# Fitting a minibinder to a DUF4145 domain-containing protein

The site on this DUF4145 domain-containing protein poses a problem of mixed chemistry. A nonpolar patch of methionine, tryptophan and valine lies among acidic and basic side chains, next to a loop with exposed backbone. A binder has to cover the greasy part without stranding polar groups away from water. All structures and binding effects described here come from a model that predicts structures, and none from an experiment.

Target sequence: MPLNKKYLILFEQNWSGSQRAIKRMKASISRLEKHFPLTAQAIKSEDEALFEKIDAFRIRFADLQDCIGNKLFRNLLRMEDEEGLNMADTLSRMEKRHILNTADRWRKMREIRNALSHDYPEAESQRAEALNMAWVVAPELIEITEQIEAYVLRLHNIKLGGDH

Starting binder, 65 residues: MSLKEQEGKVAKDFRKLLKSIKDPGKRRSLKFAYKPYRRRLKASPDPEKRGIMDFFEKVLKLFAE

Predicted complex (target, then binder):
Amino acid sequence: MPLNKKYLILFEQNWSGSQRAIKRMKASISRLEKHFPLTAQAIKSEDEALFEKIDAFRIRFADLQDCIGNKLFRNLLRMEDEEGLNMADTLSRMEKRHILNTADRWRKMREIRNALSHDYPEAESQRAEALNMAWVVAPELIEITEQIEAYVLRLHNIKLGGDH
Amino acid sequence: MSLKEQEGKVAKDFRKLLKSIKDPGKRRSLKFAYKPYRRRLKASPDPEKRGIMDFFEKVLKLFAE
């Protein structure tokens, strides 16, 4: 089946962006490795260098998931002349392609991503937990991009590549 | 449950769960989390250890789903 060339170009641009986002997130994970799992006490500590690393990780985790869900999934479908009716349908189509194991796992990771945005005073334990969960599931976001790469190579004979 | 008993149970539950996971991405994520958890647990004073282990029990629950 011929691909839609307009959306193939957009998808390849999105792919390049996702690889940069992965590199950035991996750097944040590496910088934080000795601090994880974070504790409420670490959050209370007023350690500015630690908070800069935490903020970078939080943003980079969210950026990668947004790139995958809002750009890669959607433009993969569009380059195949499909369109998801909504996000739930888009995720179901990713399940059928074996890019996602389950839509429910993706939604759980989205909940973790959303929890990172909460910055209520006196919620250090909850903030630490959200950050720790994001750090734990971050490799699964990377695995999803690897499944996209494998799918596109298998179905369309296109080698996306990238700097891993 | 004592700290030592909880630590042993978490380690046992981790090994059992890791063997049962078929999804390569989930296995990799769980493995990724375990070594830093162990390092942090060993480096932490006793009053903090229960919280660290309680968190890792939540991780195991997340991966058992």

The binder meets the target mainly through its second and third helices. Each mutant is built on the best design so far and compared with it.

## The acidic helix and the proline loop

The first mutant changes three residues on binder helix 2: R to I at position 28, S to M at position 29 and R to S at position 40. R28 forms salt bridges with target E143 and E146, S29 hydrogen bonds to the backbone of target E140, and R40 lies along target H35, F36 and P37, bonding to the proline's backbone. The result is a large predicted loss, so the starting design stays. No reliable bound arrangement emerges. Removing polar anchors at both ends of the site may be responsible, but no single mutation can be blamed.

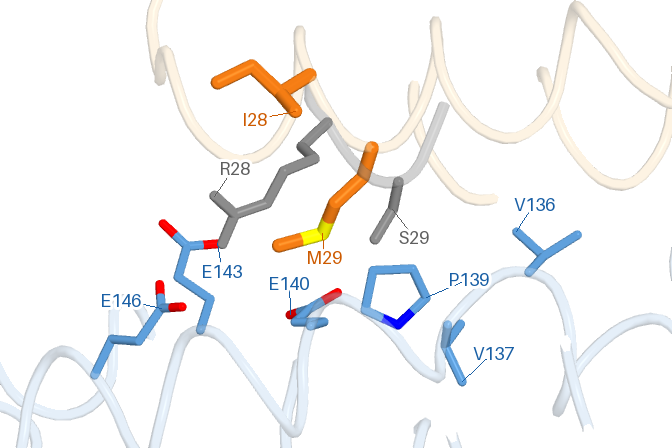
R to I at position 28 and S to M at position 29 near target E140, E143 and E146, with old side chains gray, new ones orange and target residues blue. Here and below, any dashes link polar atoms that lie close in one sampled model; the text follows the consensus of the predictions, so the two can differ.

Next comes S to R at position 29 alone, replacing the serine that rests against target E140. This mutant is expected to be a much stronger binder and becomes the best design so far. R29 lies across target P139, E140 and E143 and forms salt bridges with both glutamates. A long, positive side chain probably suits this acidic patch well enough to outweigh having target R105 nearby. Elsewhere, binder E48 and I52 now meet target T39, while binder K26 leaves target R105 and binder R28 loses its bridge to target E146.

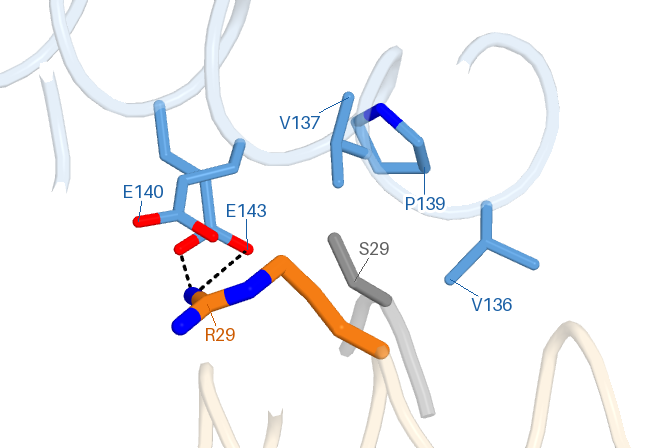
S to R at position 29, with target P139, E140 and E143.

At the other end of the site, R to Q at position 40 replaces an arginine that now hydrogen bonds to the backbone of target K34, H35 and P37. Predicted binding is about the same, and the arginine stays. Glutamine keeps the bonds to H35 and P37, and binder R39 picks one up with the backbone of target F36. This suggests that the loop needs a hydrogen bonding partner here more than a positive charge.

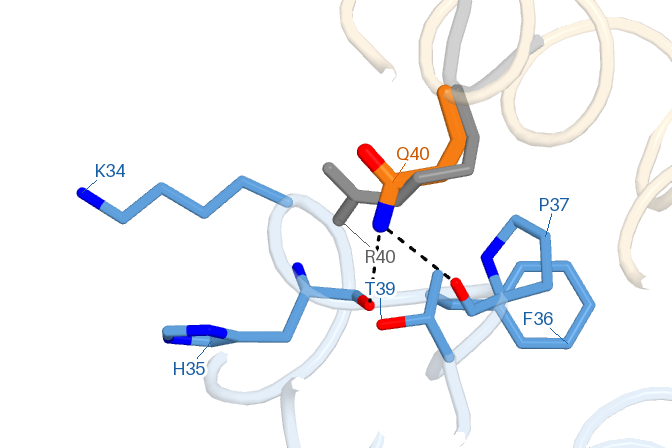
R to Q at position 40, beside target K34, H35 and P37.

On binder helix 3, I to L at position 52 alters a residue that leans on target T39. It brings a predicted gain and is carried forward. Leucine touches target P37 as well as T39. The two side chains are the same size, but leucine branches farther from the backbone, which likely puts a methyl group within reach of the proline ring.

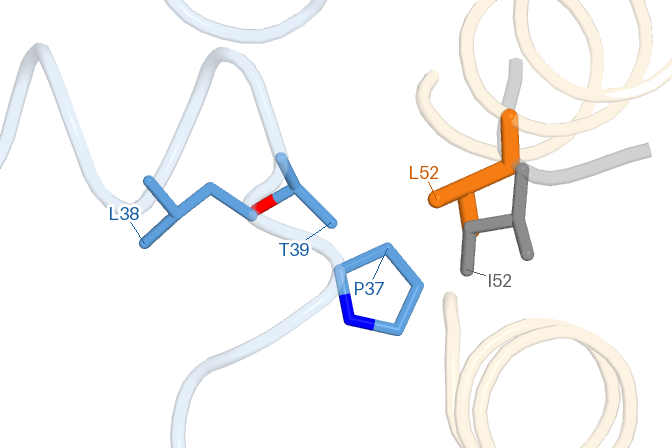
I to L at position 52, facing target P37, L38 and T39.

## The nonpolar center and its charged rim

Another mutant combines R to N at position 29, Y to V at position 37 and V to I at position 59. Beforehand, R29 contacts target P139 and pairs with target E143, Y37 grazes target P37, and V59 sits on target M133 and V136. The combination is expected to be a far weaker binder and is dropped. The model cannot place it on the target with confidence. Losing the arginine's salt bridge is one plausible cause, though the three effects cannot be separated here.

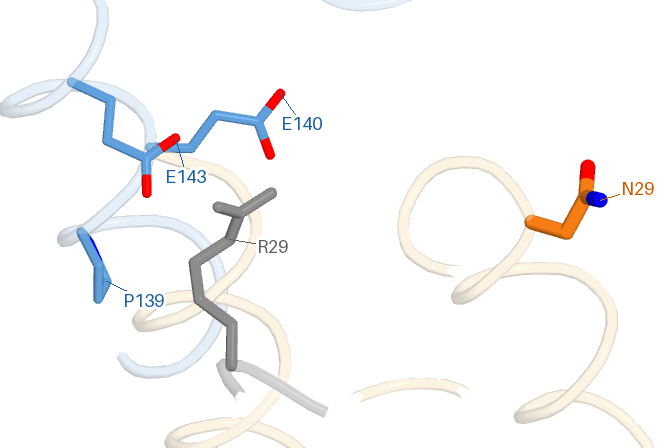
R to N at position 29, overlaid on the earlier design's pose near target P139, E140 and E143.

K to I at position 58 replaces a helix 3 lysine that lies against target E129 and M133 and forms a salt bridge with the glutamate. A predicted loss follows, so lysine is retained. Isoleucine still touches both residues but cannot pair with the charge, and binder R40 also shifts its contacts along the loop. Lysine probably fits this boundary because its carbon chain can cover methionine while its tip serves the acid.

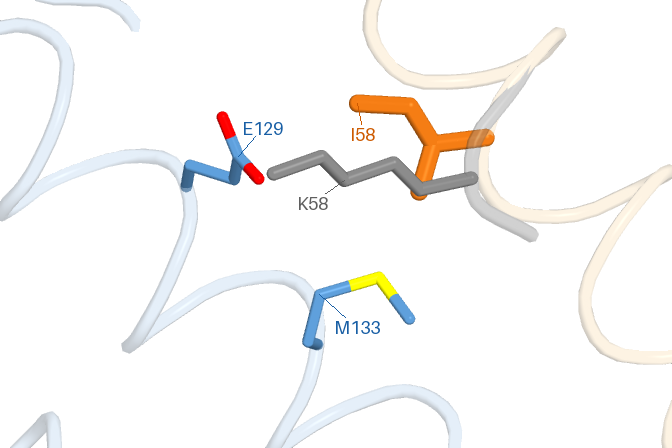
K to I at position 58, against target E129 and M133.

The next mutant carries F to Y at position 14, K to E at position 26 and R to Q at position 40. Neither F14, on helix 1, nor K26, on helix 2, holds a lasting contact with the target, while R40 bonds to the backbone of target K34, H35 and P37. Together they give a predicted gain, and all three enter the best design so far.

E26 forms a salt bridge with target R105, although it also sits near the like charge of target E140. Q40 keeps the backbone bonds to target H35 and P37, Y14 stays out of steady contact, and binder L62 loses a backbone hydrogen bond to target R105. The charge reversal is an appealing explanation, since glutamine alone made little difference earlier, but neither E26 nor Y14 is tested separately.

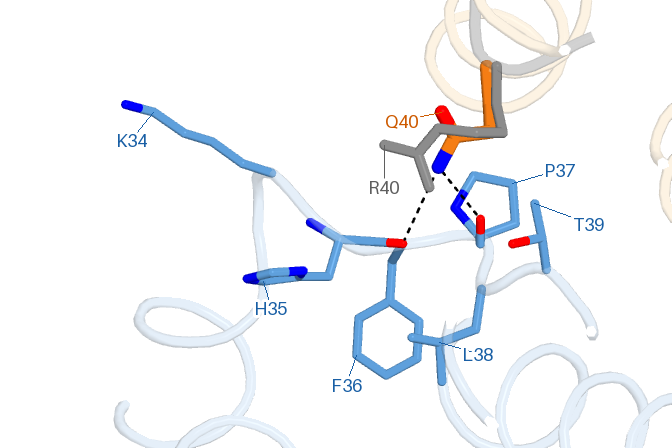
R to Q at position 40, with target H35, P37 and T39.

## Along binder helix 3

E to N at position 48 shortens and neutralizes a helix 3 residue that touches target Q41 and hydrogen bonds to its backbone. The prediction hardly moves, and the mutation is not kept. N48 rests on target T39 instead, so the bond to Q41 appears to be replaceable.

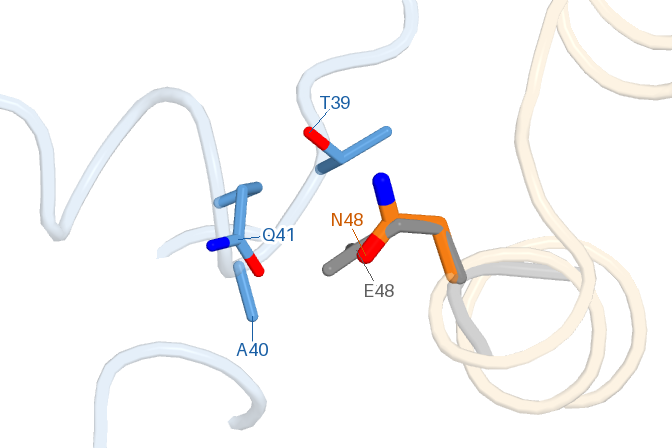
E to N at position 48, near target T39, A40 and Q41.

With E to L at position 48, that same partner of target Q41 becomes nonpolar. Expected binding is again level, and glutamate stays. Leucine lies against target T39 and Q41 without the hydrogen bond. Acidic, amide and hydrocarbon side chains all fare alike, perhaps because a hydrogen bond at the edge of an interface gains little over one made with water.

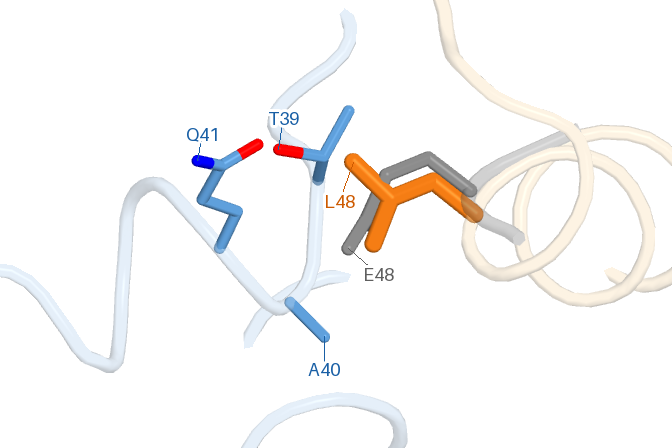
E to L at position 48, near target T39, A40 and Q41.

K to R at position 35, L to V at position 41 and E to Q at position 65 arrive together. The first two sites, on helix 2, have no persistent target partner. E65, in the tail after helix 3, pairs with target K108 but also lies near target D104. There is no clear predicted gain or loss, and none of the three is adopted. R35 and V41 likewise find no steady partner, while Q65 simply touches K108. Removing the charge gives up both an attraction and a repulsion, which may roughly cancel.

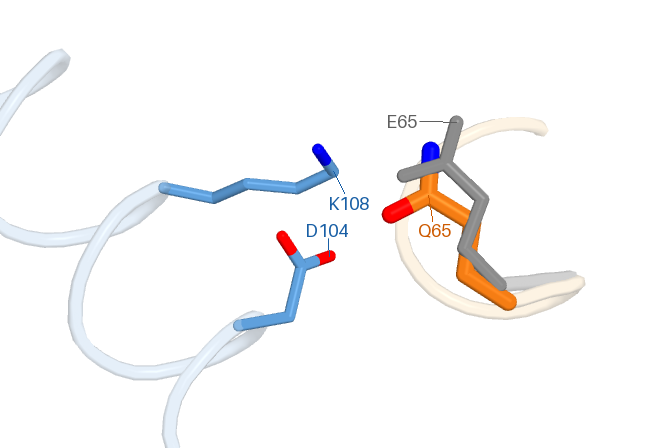
E to Q at position 65, with target D104 and K108.

## Charged side chains around the center

R to V at position 29 puts a short, branched residue in place of the arginine that spans target P139, E140 and E143 and pairs with E143. The predicted loss is large, and arginine remains. With no dependable complex, there are no new contacts to inspect. Valine presumably lacks both the reach and the charge to engage the glutamates.

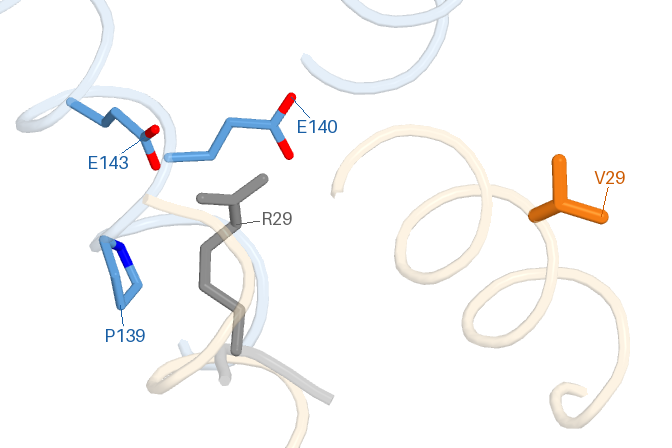
R to V at position 29, superimposed on the earlier design's pose beside target P139, E140 and E143.

D to N at position 54 removes a negative charge from a helix 3 residue that only brushes target E129. Modelled binding is essentially unchanged, so aspartate stays. Asparagine makes the same glancing contact, which suggests that there is little repulsion between the two acids to relieve.

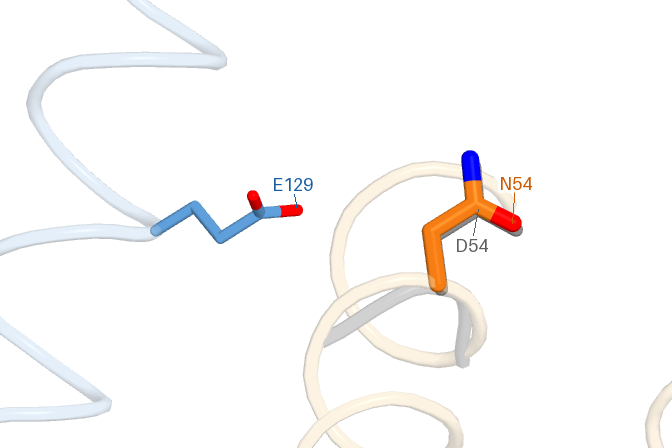
D to N at position 54, near target E129.

On helix 2, R to L at position 39 replaces an arginine that hydrogen bonds to the backbone of target F36. This mutant is expected to be a much weaker binder and is set aside. It has no trustworthy placement on the target. Leucine's side chain cannot donate a hydrogen bond, so the loop may lose an important anchor, although that one contact may not explain the whole effect.

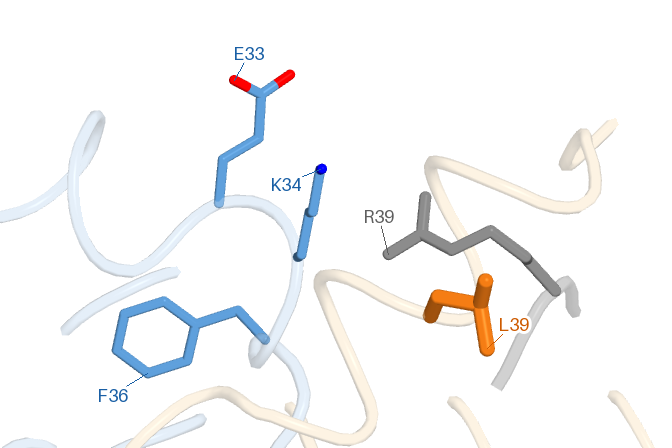
R to L at position 39, laid over the earlier design's pose near target E33, K34 and F36.

## The face of binder helix 2

Y to V at position 37 now appears by itself, changing a tyrosine that makes only marginal contact with target P37. The outcome is a predicted loss, and tyrosine is kept. Valine skims P37 too, while binder E48 loses its bond to target Q41 and binder E65 settles against target K108. These contacts do not readily explain the result. Valine's branch next to the backbone might suit the helix less well, or the ring might support the binder's own fold.

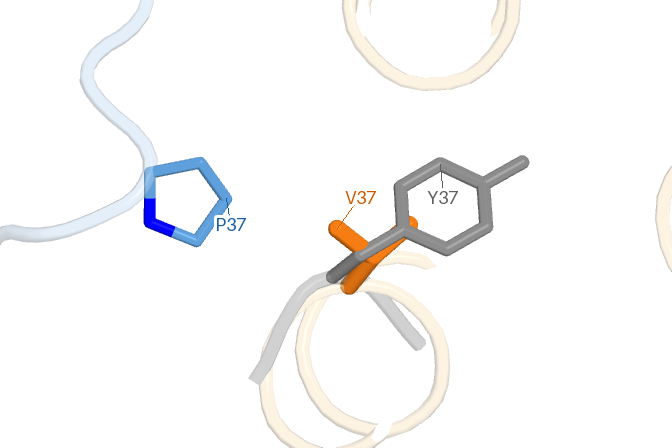
Y to V at position 37, beside target P37.

R to Y at position 29 offers an aromatic ring where arginine covers target P139 and E140 and bridges to target E143. A far weaker binder is expected, and the mutation is discarded. The model finds no convincing bound position. Since tyrosine is large and can hydrogen bond, bulk and polarity seem to be no substitute for a flexible, positive side chain.

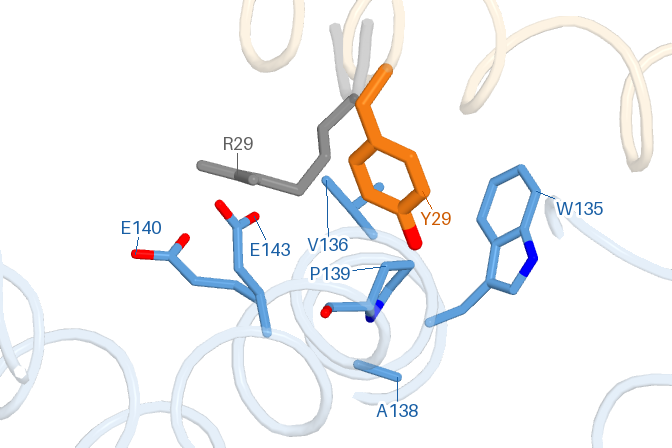
R to Y at position 29, placed on the earlier design's pose among target W135, P139, E140 and E143.

Q to Y at position 40 replaces the glutamine that bonds to the backbone of target H35 and P37 and touches target P37 and T39. This produces a large predicted loss, so glutamine stays. Tyrosine lies along target K34 through P37 and bonds to the backbone of K34 and H35, but no longer to that of P37. Helix 3 also loses contacts: binder E48's bond to target Q41, binder F55's contact with target W135 and binder K58's with target M133. The rigid ring may gain its local fit by nudging the binder away from the center.

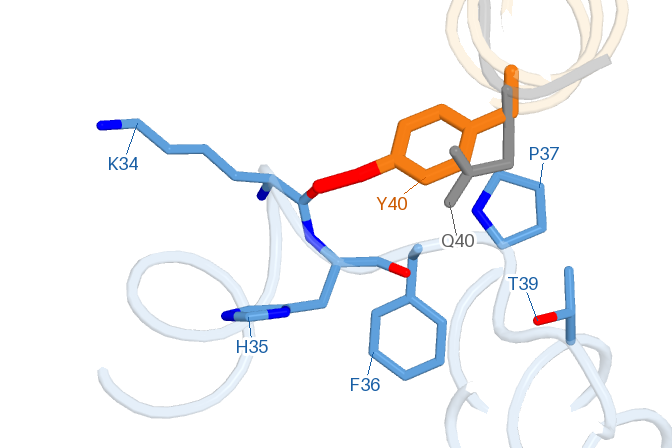
Q to Y at position 40, along target K34, H35, F36 and P37.

## The whole interface

The best design overall carries F to Y at position 14, K to E at position 26, S to R at position 29, R to Q at position 40 and I to L at position 52. It is expected to be a much stronger binder than the start, and its interface is modelled with confidence.

Final sequence: MSLKEQEGKVAKDYRKLLKSIKDPGERRRLKFAYKPYRRQLKASPDPEKRGLMDFFEKVLKLFAE

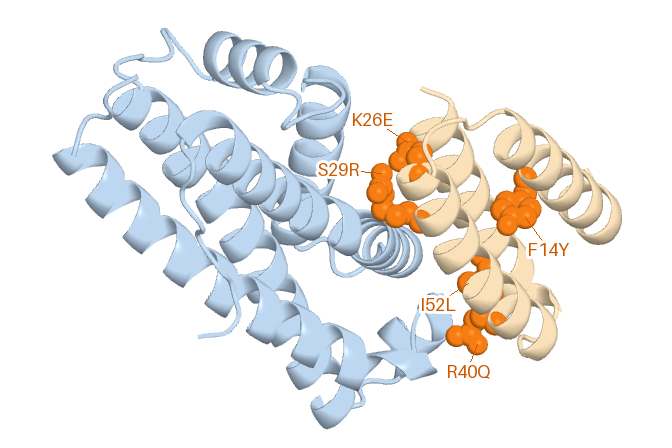
The final complex, with the target pale blue, the binder pale orange and side chains that differ from the start as orange spheres.

In the center, the predicted interface rests on nonpolar binder residues A33, P36, F55, V59, L62 and F63, which together cover target M133, W135 and V136, though none is varied alone. Around them, the predictions favor complementary charges: above all arginine at position 29, which joins binder R28 at target E143, and also lysine at position 58 for target E129. Glutamate at position 26, facing target R105, is favored as part of a combination.

Along the target's proline loop, the predictions favor flexible hydrogen bond donors, namely arginine at binder position 39 and glutamine or arginine at 40, with leucine at 52 and tyrosine at 37. Binder positions 35, 41, 48, 54 and 65 tolerate the substitutions tried. The changes to avoid, by these predictions, are giving up the positive side chains at 29, 39 and 58, putting valine at 37 and placing a bulky ring at 40.